Researcher: The target is an ACT domain-containing protein from Candidatus Verstraetearchaeota: MRQLSIFLENRPGRLANLLKVLEENEIKVLAMGIAEAGNYGIVRIIIDKFEKAIEVLRNANMAVNQADVIIIDLDRLAEVAKLFGEMGINIDYAYTMNDNKVVLKVDNEINAINILNNKGIKFIV

The starting binder is a nanobody: QLQLVESGGGLVQAGGSMRLSCAASRNVDFASMGWHRQAPGKQRELVAKIFEGHPTYADSVKGRFTISRDNTKNTVYLQMNSLKVEDTAVYYCAAVSVPRAAQYWGQGTQVTVSS

This is the structural model for those sequences.
């Protein structure tokens, strides 16, 4: 699963403009997390039309990056966090989404997926 | 009922090539499709995944395997070159359905690489 990261100035109307661009292009936001970084915010989103979103946001002159993320059930988060810590995998950040799910960014996605496979923990990637 | 169906597995000599295919039983615009494998006595591992044209590979297959998708985004391919005996496994297709953000699995296809 891929996430978009958008760097926005922390000033009135910037998030609203981002969301308006997505709505006008019929792009649905499935999850969102915002991290504060001084005068800027890092808006992290999971969306339904990834390639279209990159195109329209870059055409709107927004700073857009991408990351690979893992989605698991929120009820499994404590177990997964313990397991990843024991196996030397860092969870760089997390945010919740609909249907009792959580988005995880890890420092070694391939190894994290292999651990989840081995433990029979349901995931989305 | 959405099903993923693998094909193209079988027996191949080491150094040889093989192409796996996986198709959905319905035309669904999957955000991500990929391949996992399980060798005898080993744990299932990610081989490759492709999210809307962005591939990711396990280190053990980089430079030898290529993942690709068809234009309808409901069929995924794995081109396997320079095959090694350690590539012997059951290969499972996986896909993510949008907007449900749900992961689906195929039944698997056997790949056997003989020395």
């Amino acid at each position: 699963m891929r996430q978009l990261s958008i760097f926005l100035e922390n000033r009135p109307g910037r998030l609203a403009n981002l969301l308006k661009v997505l709505e006008e292009n019929e792009i649905k936001v499935l999850a969102m997390g915002i991290a504060e970084a001084g005068n800027y915010g890092i808006v992290r989103i999971i969306i339904d039309k990834f390639e279209k979103a990159i195109e329209v946001l870059r055409n709107a002159n927004m700073a857009v990056n991408q990351a690979d993320v893992i989605i698991i059930d929120l009820d499994r988060l404590a177990e997964v966090a313990k397991l990843f810590g024991e196996m030397g995998i860092n969870i760089d950040y997390a945010y919740t989404m609909n249907d009792n799910k959580v988005v995880l960014k890890v420092d070694n996605e391939i190894n994290a997926i292999n651990i989840l496979n081995n433990k029979g923990i349901k995931f989305i990637v | 009922q959405l099903q993923l169906v693998e094909s193209g597995g079988g027996l191949v000599q080491a150094g040889g090539s093989m192409r796996l295919s996986c198709a959905a039983s319905r035309n669904v615009d999957f955000a991500s499709m990929g391949w996992h494998r399980q060798a005898p006595g080993k744990q299932r591992e990610l081989v490759a995944k492709i999210f809307e044209g962005h591939p990711t590979y396990a280190d053990s297959v980089k430079g030898r395997f290529t993942i690709s998708r068809d234009n309808t985004k409901n069929t995924v391919y794995l081109q396997m070159n320079s095959l090694k005996v350690e590539d012997t496994a059951v290969y499972y297709c996986a896909a993510v359905s949008v907007p449900r953000a749900a992961q689906y699995w195929g039944q698997g296809t056997q790949v056997t690489v003989s020395s």

Where do they meet?

Modeller: The binder's framework lies against target helix residues I113, N114, N117 and N118. CDR2 reaches the target's R2, F50, D68 and E109, while CDR1 and CDR3 meet its tail, F123 to V125. All structures and outcomes here are computed, not measured. Numbering is sequential along each chain, without an antibody scheme.

Researcher: After Q103->E in CDR3, does predicted binding go down?

Modeller: Yes, it goes down. Q103 rests against target F123 and I124 and hydrogen-bonds to the V125 backbone. The variant has no reliable pose, perhaps because glutamate cannot donate a hydrogen bond.

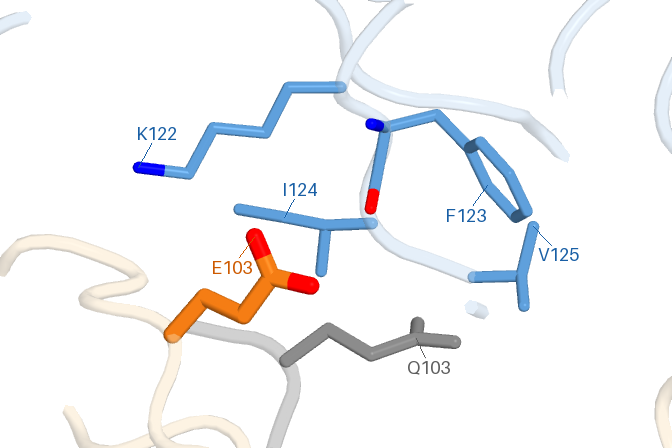
Q103->E, with the old side chain gray, the new one orange and target K122 to V125 blue. In every panel, a dashed line is a polar contact in that particular model; the text follows the consensus of the predictions, so the two can differ.

Researcher: With K49->M + V98->K, would the complex be more or less stable?

Modeller: Less stable, by prediction. K49 in CDR2 forms salt bridges with target D68 and E109, which methionine cannot, while V98 in CDR3 only grazes target D48. No dependable pose emerges, and either substitution could be responsible.

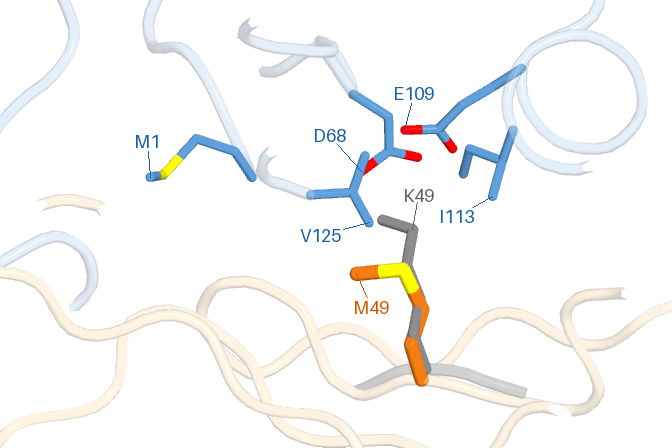
K49->M overlaid on the earlier pose, with target D68, E109 and V125.

Researcher: Can I order S32->T without expecting to lose binding?

Modeller: Yes, binding is predicted to improve, and this becomes the working design. The CDR1 residue keeps its hydrogen bond to the target's V125 backbone and now also packs against V125, plausibly through the added methyl.

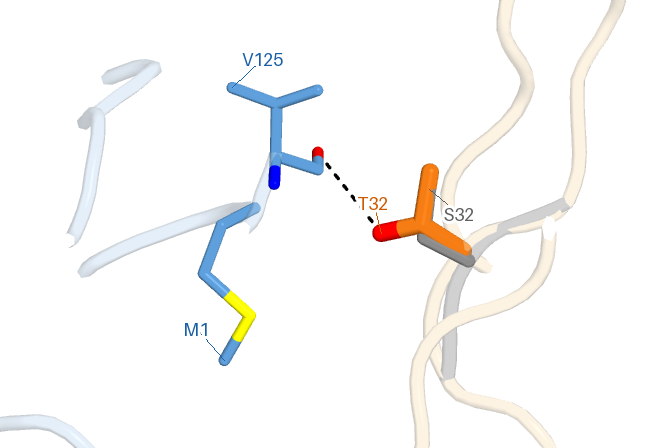
S32->T beside target M1 and V125.

Researcher: Does T56->V in CDR2 reduce the modelled hold on the target?

Modeller: Yes, the predicted hold is reduced. Valine trades a hydroxyl for a methyl and still touches target I110. Binder K49 and V98 even gain contacts, so the contacts do not explain the drop.

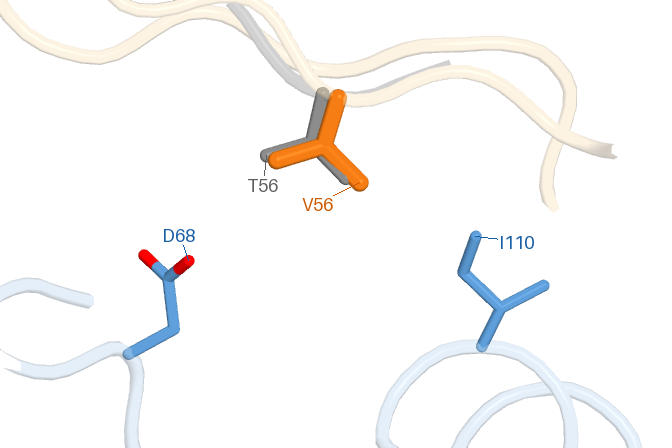
T56->V beside target D68 and I110.

Researcher: Does E52->D enhance predicted affinity over the working design?

Modeller: No, it is greatly diminished. E52 in CDR2 leans on target E51 despite their like charges. Aspartate keeps the charge on a shorter arm, perhaps placing it less comfortably, but there is no trustworthy pose to confirm that.

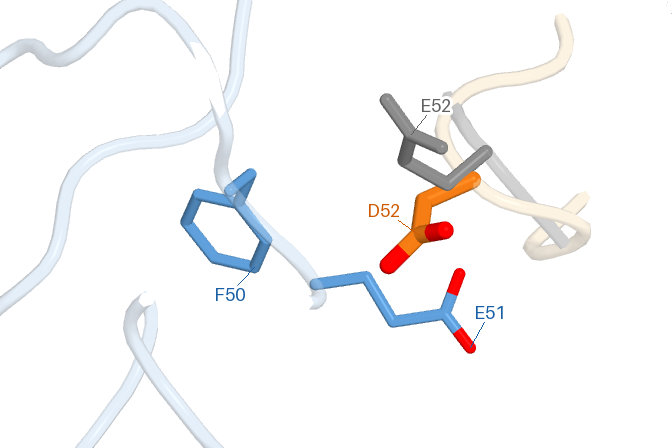
E52->D beside target F50 and E51.

Researcher: After T32->P + F51->L + E52->G, does computed binding go down?

Modeller: Yes, sharply, and the pose becomes uncertain. Proline removes the hydroxyl near target V125, leucine replaces a CDR2 ring lying against target M1, R2 and F50, and glycine removes the side chain touching target E51. Their effects cannot be separated.

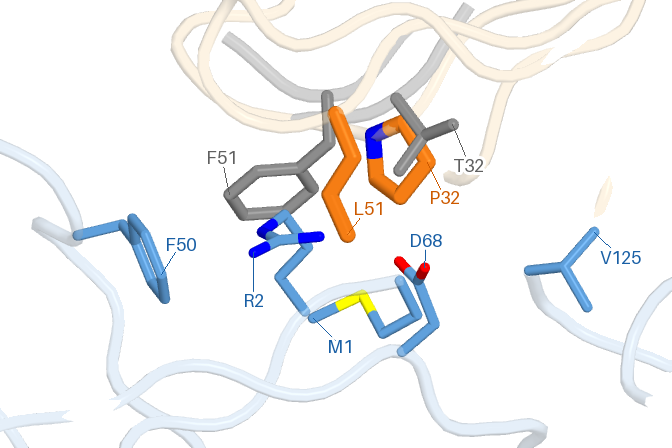
T32->P + F51->L overlaid on the earlier pose, with target R2, F50 and V125.

Researcher: Would K49->Y + F51->D + A102->V make the complex more or less stable?

Modeller: Less stable, as modelled. D51 gains a salt bridge and hydrogen bonds with target R2, but loses the ring's contacts with target M1 and F50. Y49 trades two salt bridges for a hydrogen bond to target E109, and V102 in CDR3 loses alanine's faint touch on target I124. Framework contacts with target N117 and F123 also go. The losses seem to outweigh the gains.

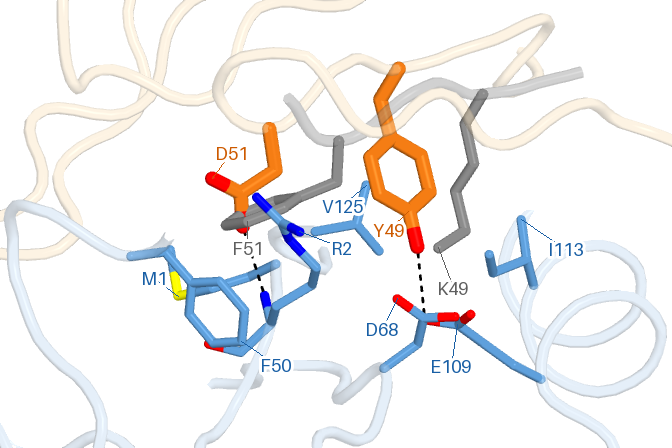
K49->Y + F51->D among target R2, F50, D68 and E109.

Researcher: Can I order F51->V + S97->D and expect to keep binding?

Modeller: No, predicted binding drops steeply. Valine offers less surface than phenylalanine to target M1, R2 and F50, and aspartate adds charge at a CDR3 position with no lasting target contact. Without a reliable pose, the cause stays open.

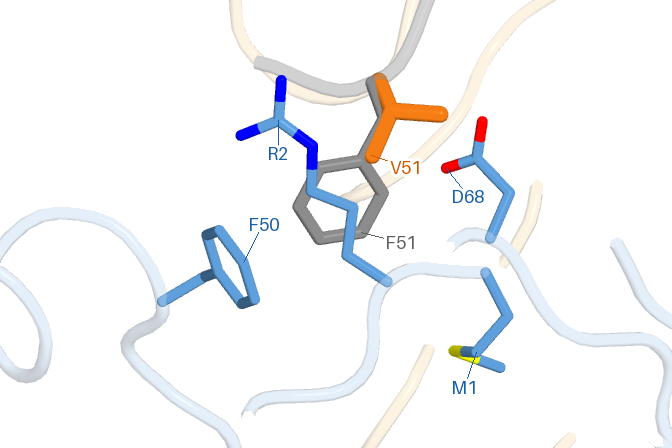
F51->V beside target M1, R2 and F50.

Researcher: Does T32->V reduce the predicted hold?

Modeller: Yes, greatly, leaving no dependable pose. Valine has threonine's shape but no hydroxyl to offer the target's V125 backbone. A branched side chain may be tolerated here only if it is also polar.

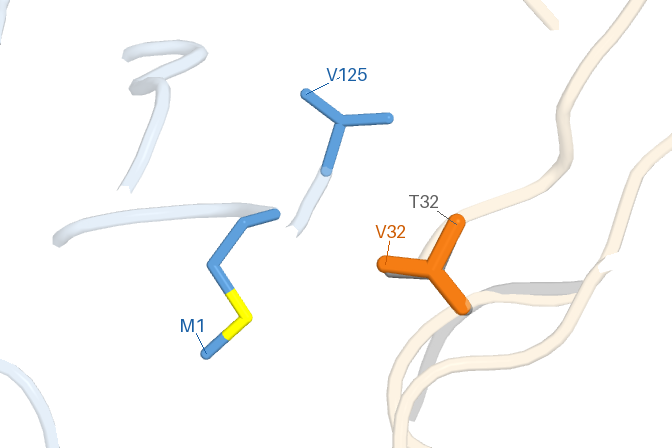
T32->V overlaid on the earlier pose, with target M1 and V125.

Researcher: Does F51->V + S97->D + A101->I enhance computed affinity?

Modeller: Yes, it is enhanced, and all three join T32 in the working design. In CDR3, A101 touches only target K101, whereas I101 also reaches the target's hydrophobic L30, I71 and M97. V51 meets target R2 through packing and a backbone hydrogen bond, D97 makes no lasting contact, and binder R44, K49 and E52 give up some interactions. The same variant without A101->I fares much worse, so isoleucine makes the difference, probably by burying that hydrophobic patch.

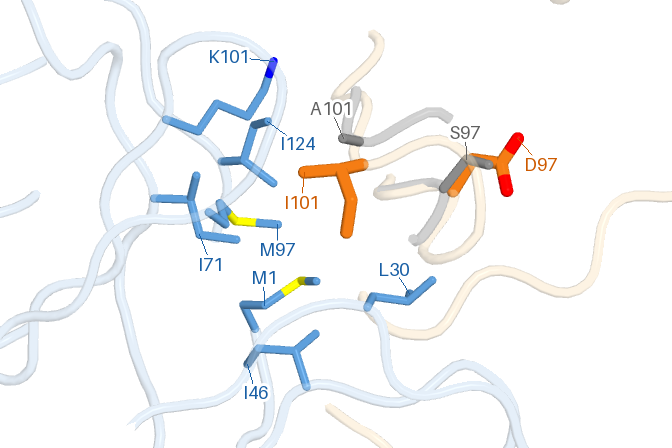
S97->D + A101->I with target L30, I71, M97 and K101.

Researcher: After K49->H + V51->Y + I101->W, does predicted binding go down?

Modeller: Yes, a long way. Histidine is shorter than lysine and mostly neutral, a poor partner for target D68 and E109. Tyrosine adds bulk by target R2, and tryptophan may crowd the hydrophobic patch. With the pose uncertain, none can be singled out.

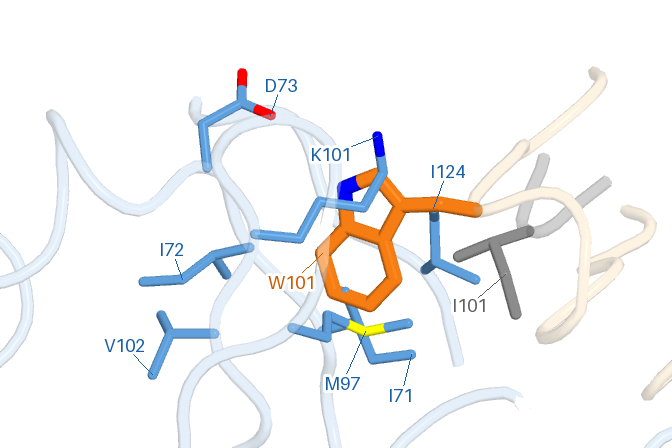
I101->W overlaid on the earlier pose, with target I71, M97 and K101.

Researcher: With E52->F + Q103->M, would the complex be more or less stable?

Modeller: Much less stable, by prediction, with no credible pose. Phenylalanine removes the like charge near target E51 but adds bulk where glutamate touches target F50. Methionine lacks glutamine's amide for bonding to the target's V125 backbone. Either could matter.

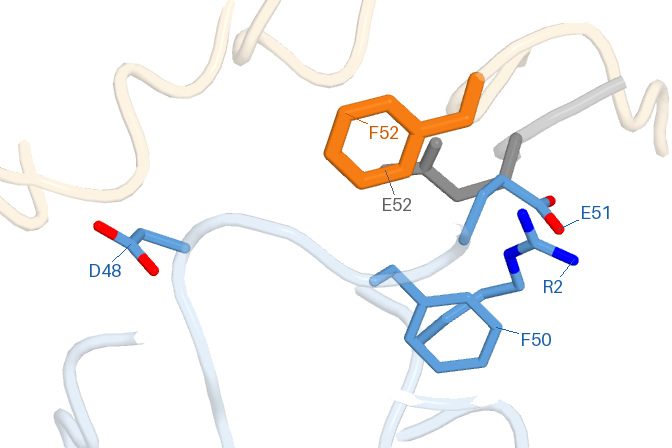
E52->F beside target R2, F50 and E51.

Researcher: Can I order V51->L + E52->G without expecting a loss?

Modeller: No, predicted binding falls heavily. L51 still touches target R2 but loses the backbone hydrogen bond. G52 gives up the packing against target F50 and only brushes R2 and E51, while binder W105 leaves target F123. Glycine may also loosen the loop.

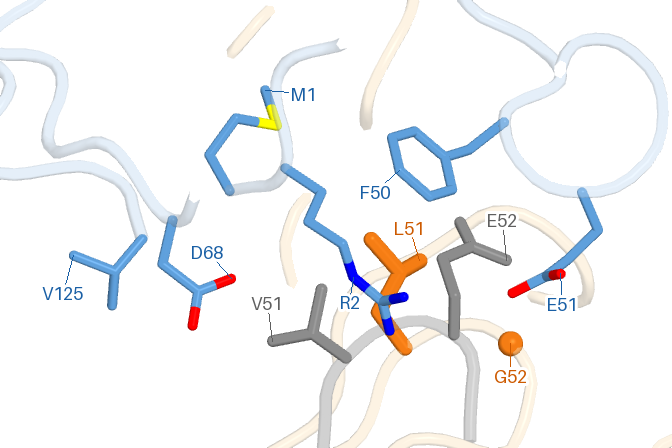
V51->L + E52->G among target R2, F50 and E51.

Researcher: Does V51->P reduce the computed hold?

Modeller: Yes, severely. Proline touches target R2 without the backbone hydrogen bond. Binder E52 gains a salt bridge to R2 but leaves target F50, K49 loses target D68, and T32 stops packing against target V125. The rigid ring may shift how CDR2 sits.

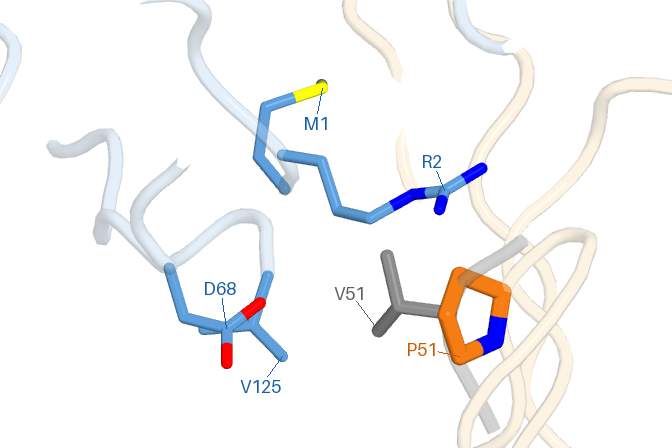
V51->P with target R2, D68 and V125.

Researcher: Does Q103->Y enhance predicted affinity?

Modeller: No, it is much diminished, and no reliable pose remains. Tyrosine can hydrogen-bond, but its large ring probably cannot copy glutamine's fit against target I124 and the V125 backbone.

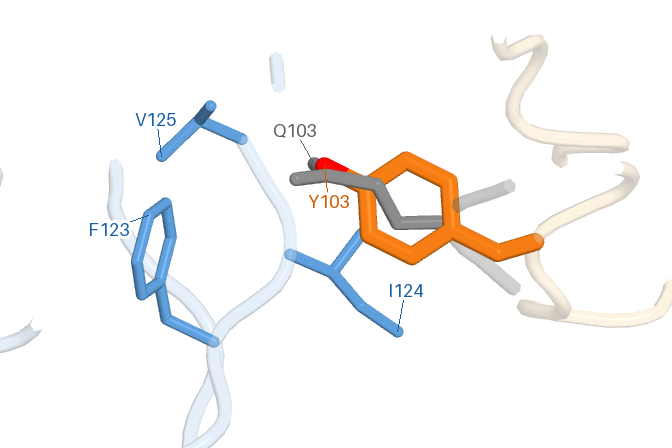
Q103->Y beside target F123, I124 and V125.

Researcher: After T32->A + V51->A, does modelled binding go down?

Modeller: No, it goes up instead, and both substitutions are kept. A32 only grazes target V125, where threonine packs, and A51 touches target R2 without the backbone hydrogen bond. However, binder K49 regains V125, E52 packs against R2, and H54 hydrogen-bonds to R2. The smaller pair may let its neighbours settle closer.

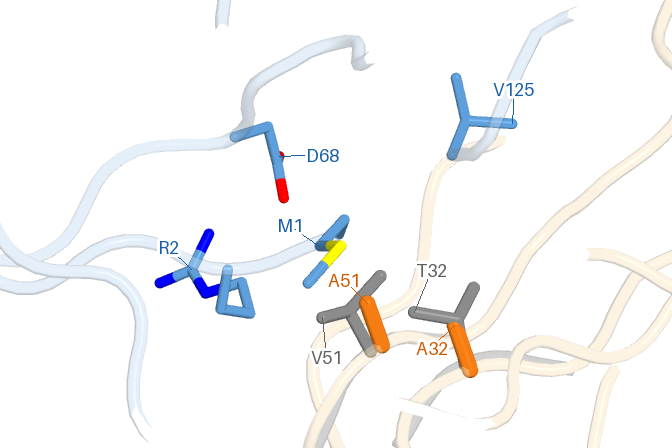
T32->A + V51->A with target M1, R2 and V125.

Researcher: Which design ranks best overall?

Modeller: The one carrying S32->A + F51->A + S97->D + A101->I, predicted to bind far better than the start, with a confidently modelled interface: QLQLVESGGGLVQAGGSMRLSCAASRNVDFAAMGWHRQAPGKQRELVAKIAEGHPTYADSVKGRFTISRDNTKNTVYLQMNSLKVEDTAVYYCAAVDVPRIAQYWGQGTQVTVSS

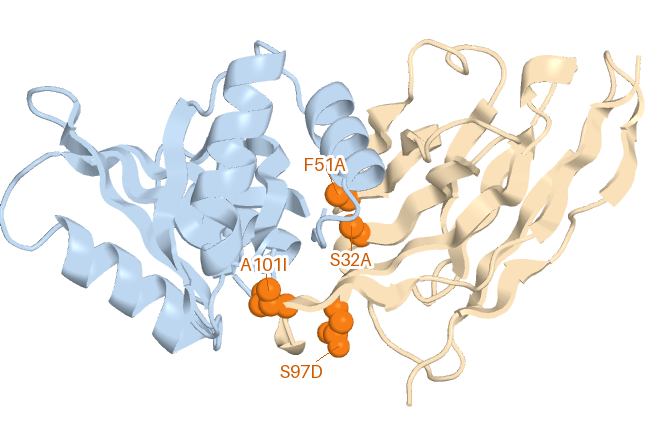
The final complex, with the target pale blue, the binder pale orange and side chains differing from the start as orange spheres.

Researcher: What does this target want from a binder?

Modeller: The predictions favor isoleucine at binder position 101, against target L30, I71 and M97, and glutamine at 103, against the target's tail. They favor E52 beside target F50 despite the nearby like charge, and T56 over valine at target I110. K49 bridging target D68 and E109 looks valuable, as does alanine at 32 and 51, though that evidence comes from combined substitutions. Framework residues H36, Q43, R44, L46 and W105 cover the target's helix and F123, and remain untested.

The predictions disfavor valine at 32, proline at 51, aspartate at 52, and glutamate or tyrosine at 103. Combinations that replace K49 or E52 also fare poorly.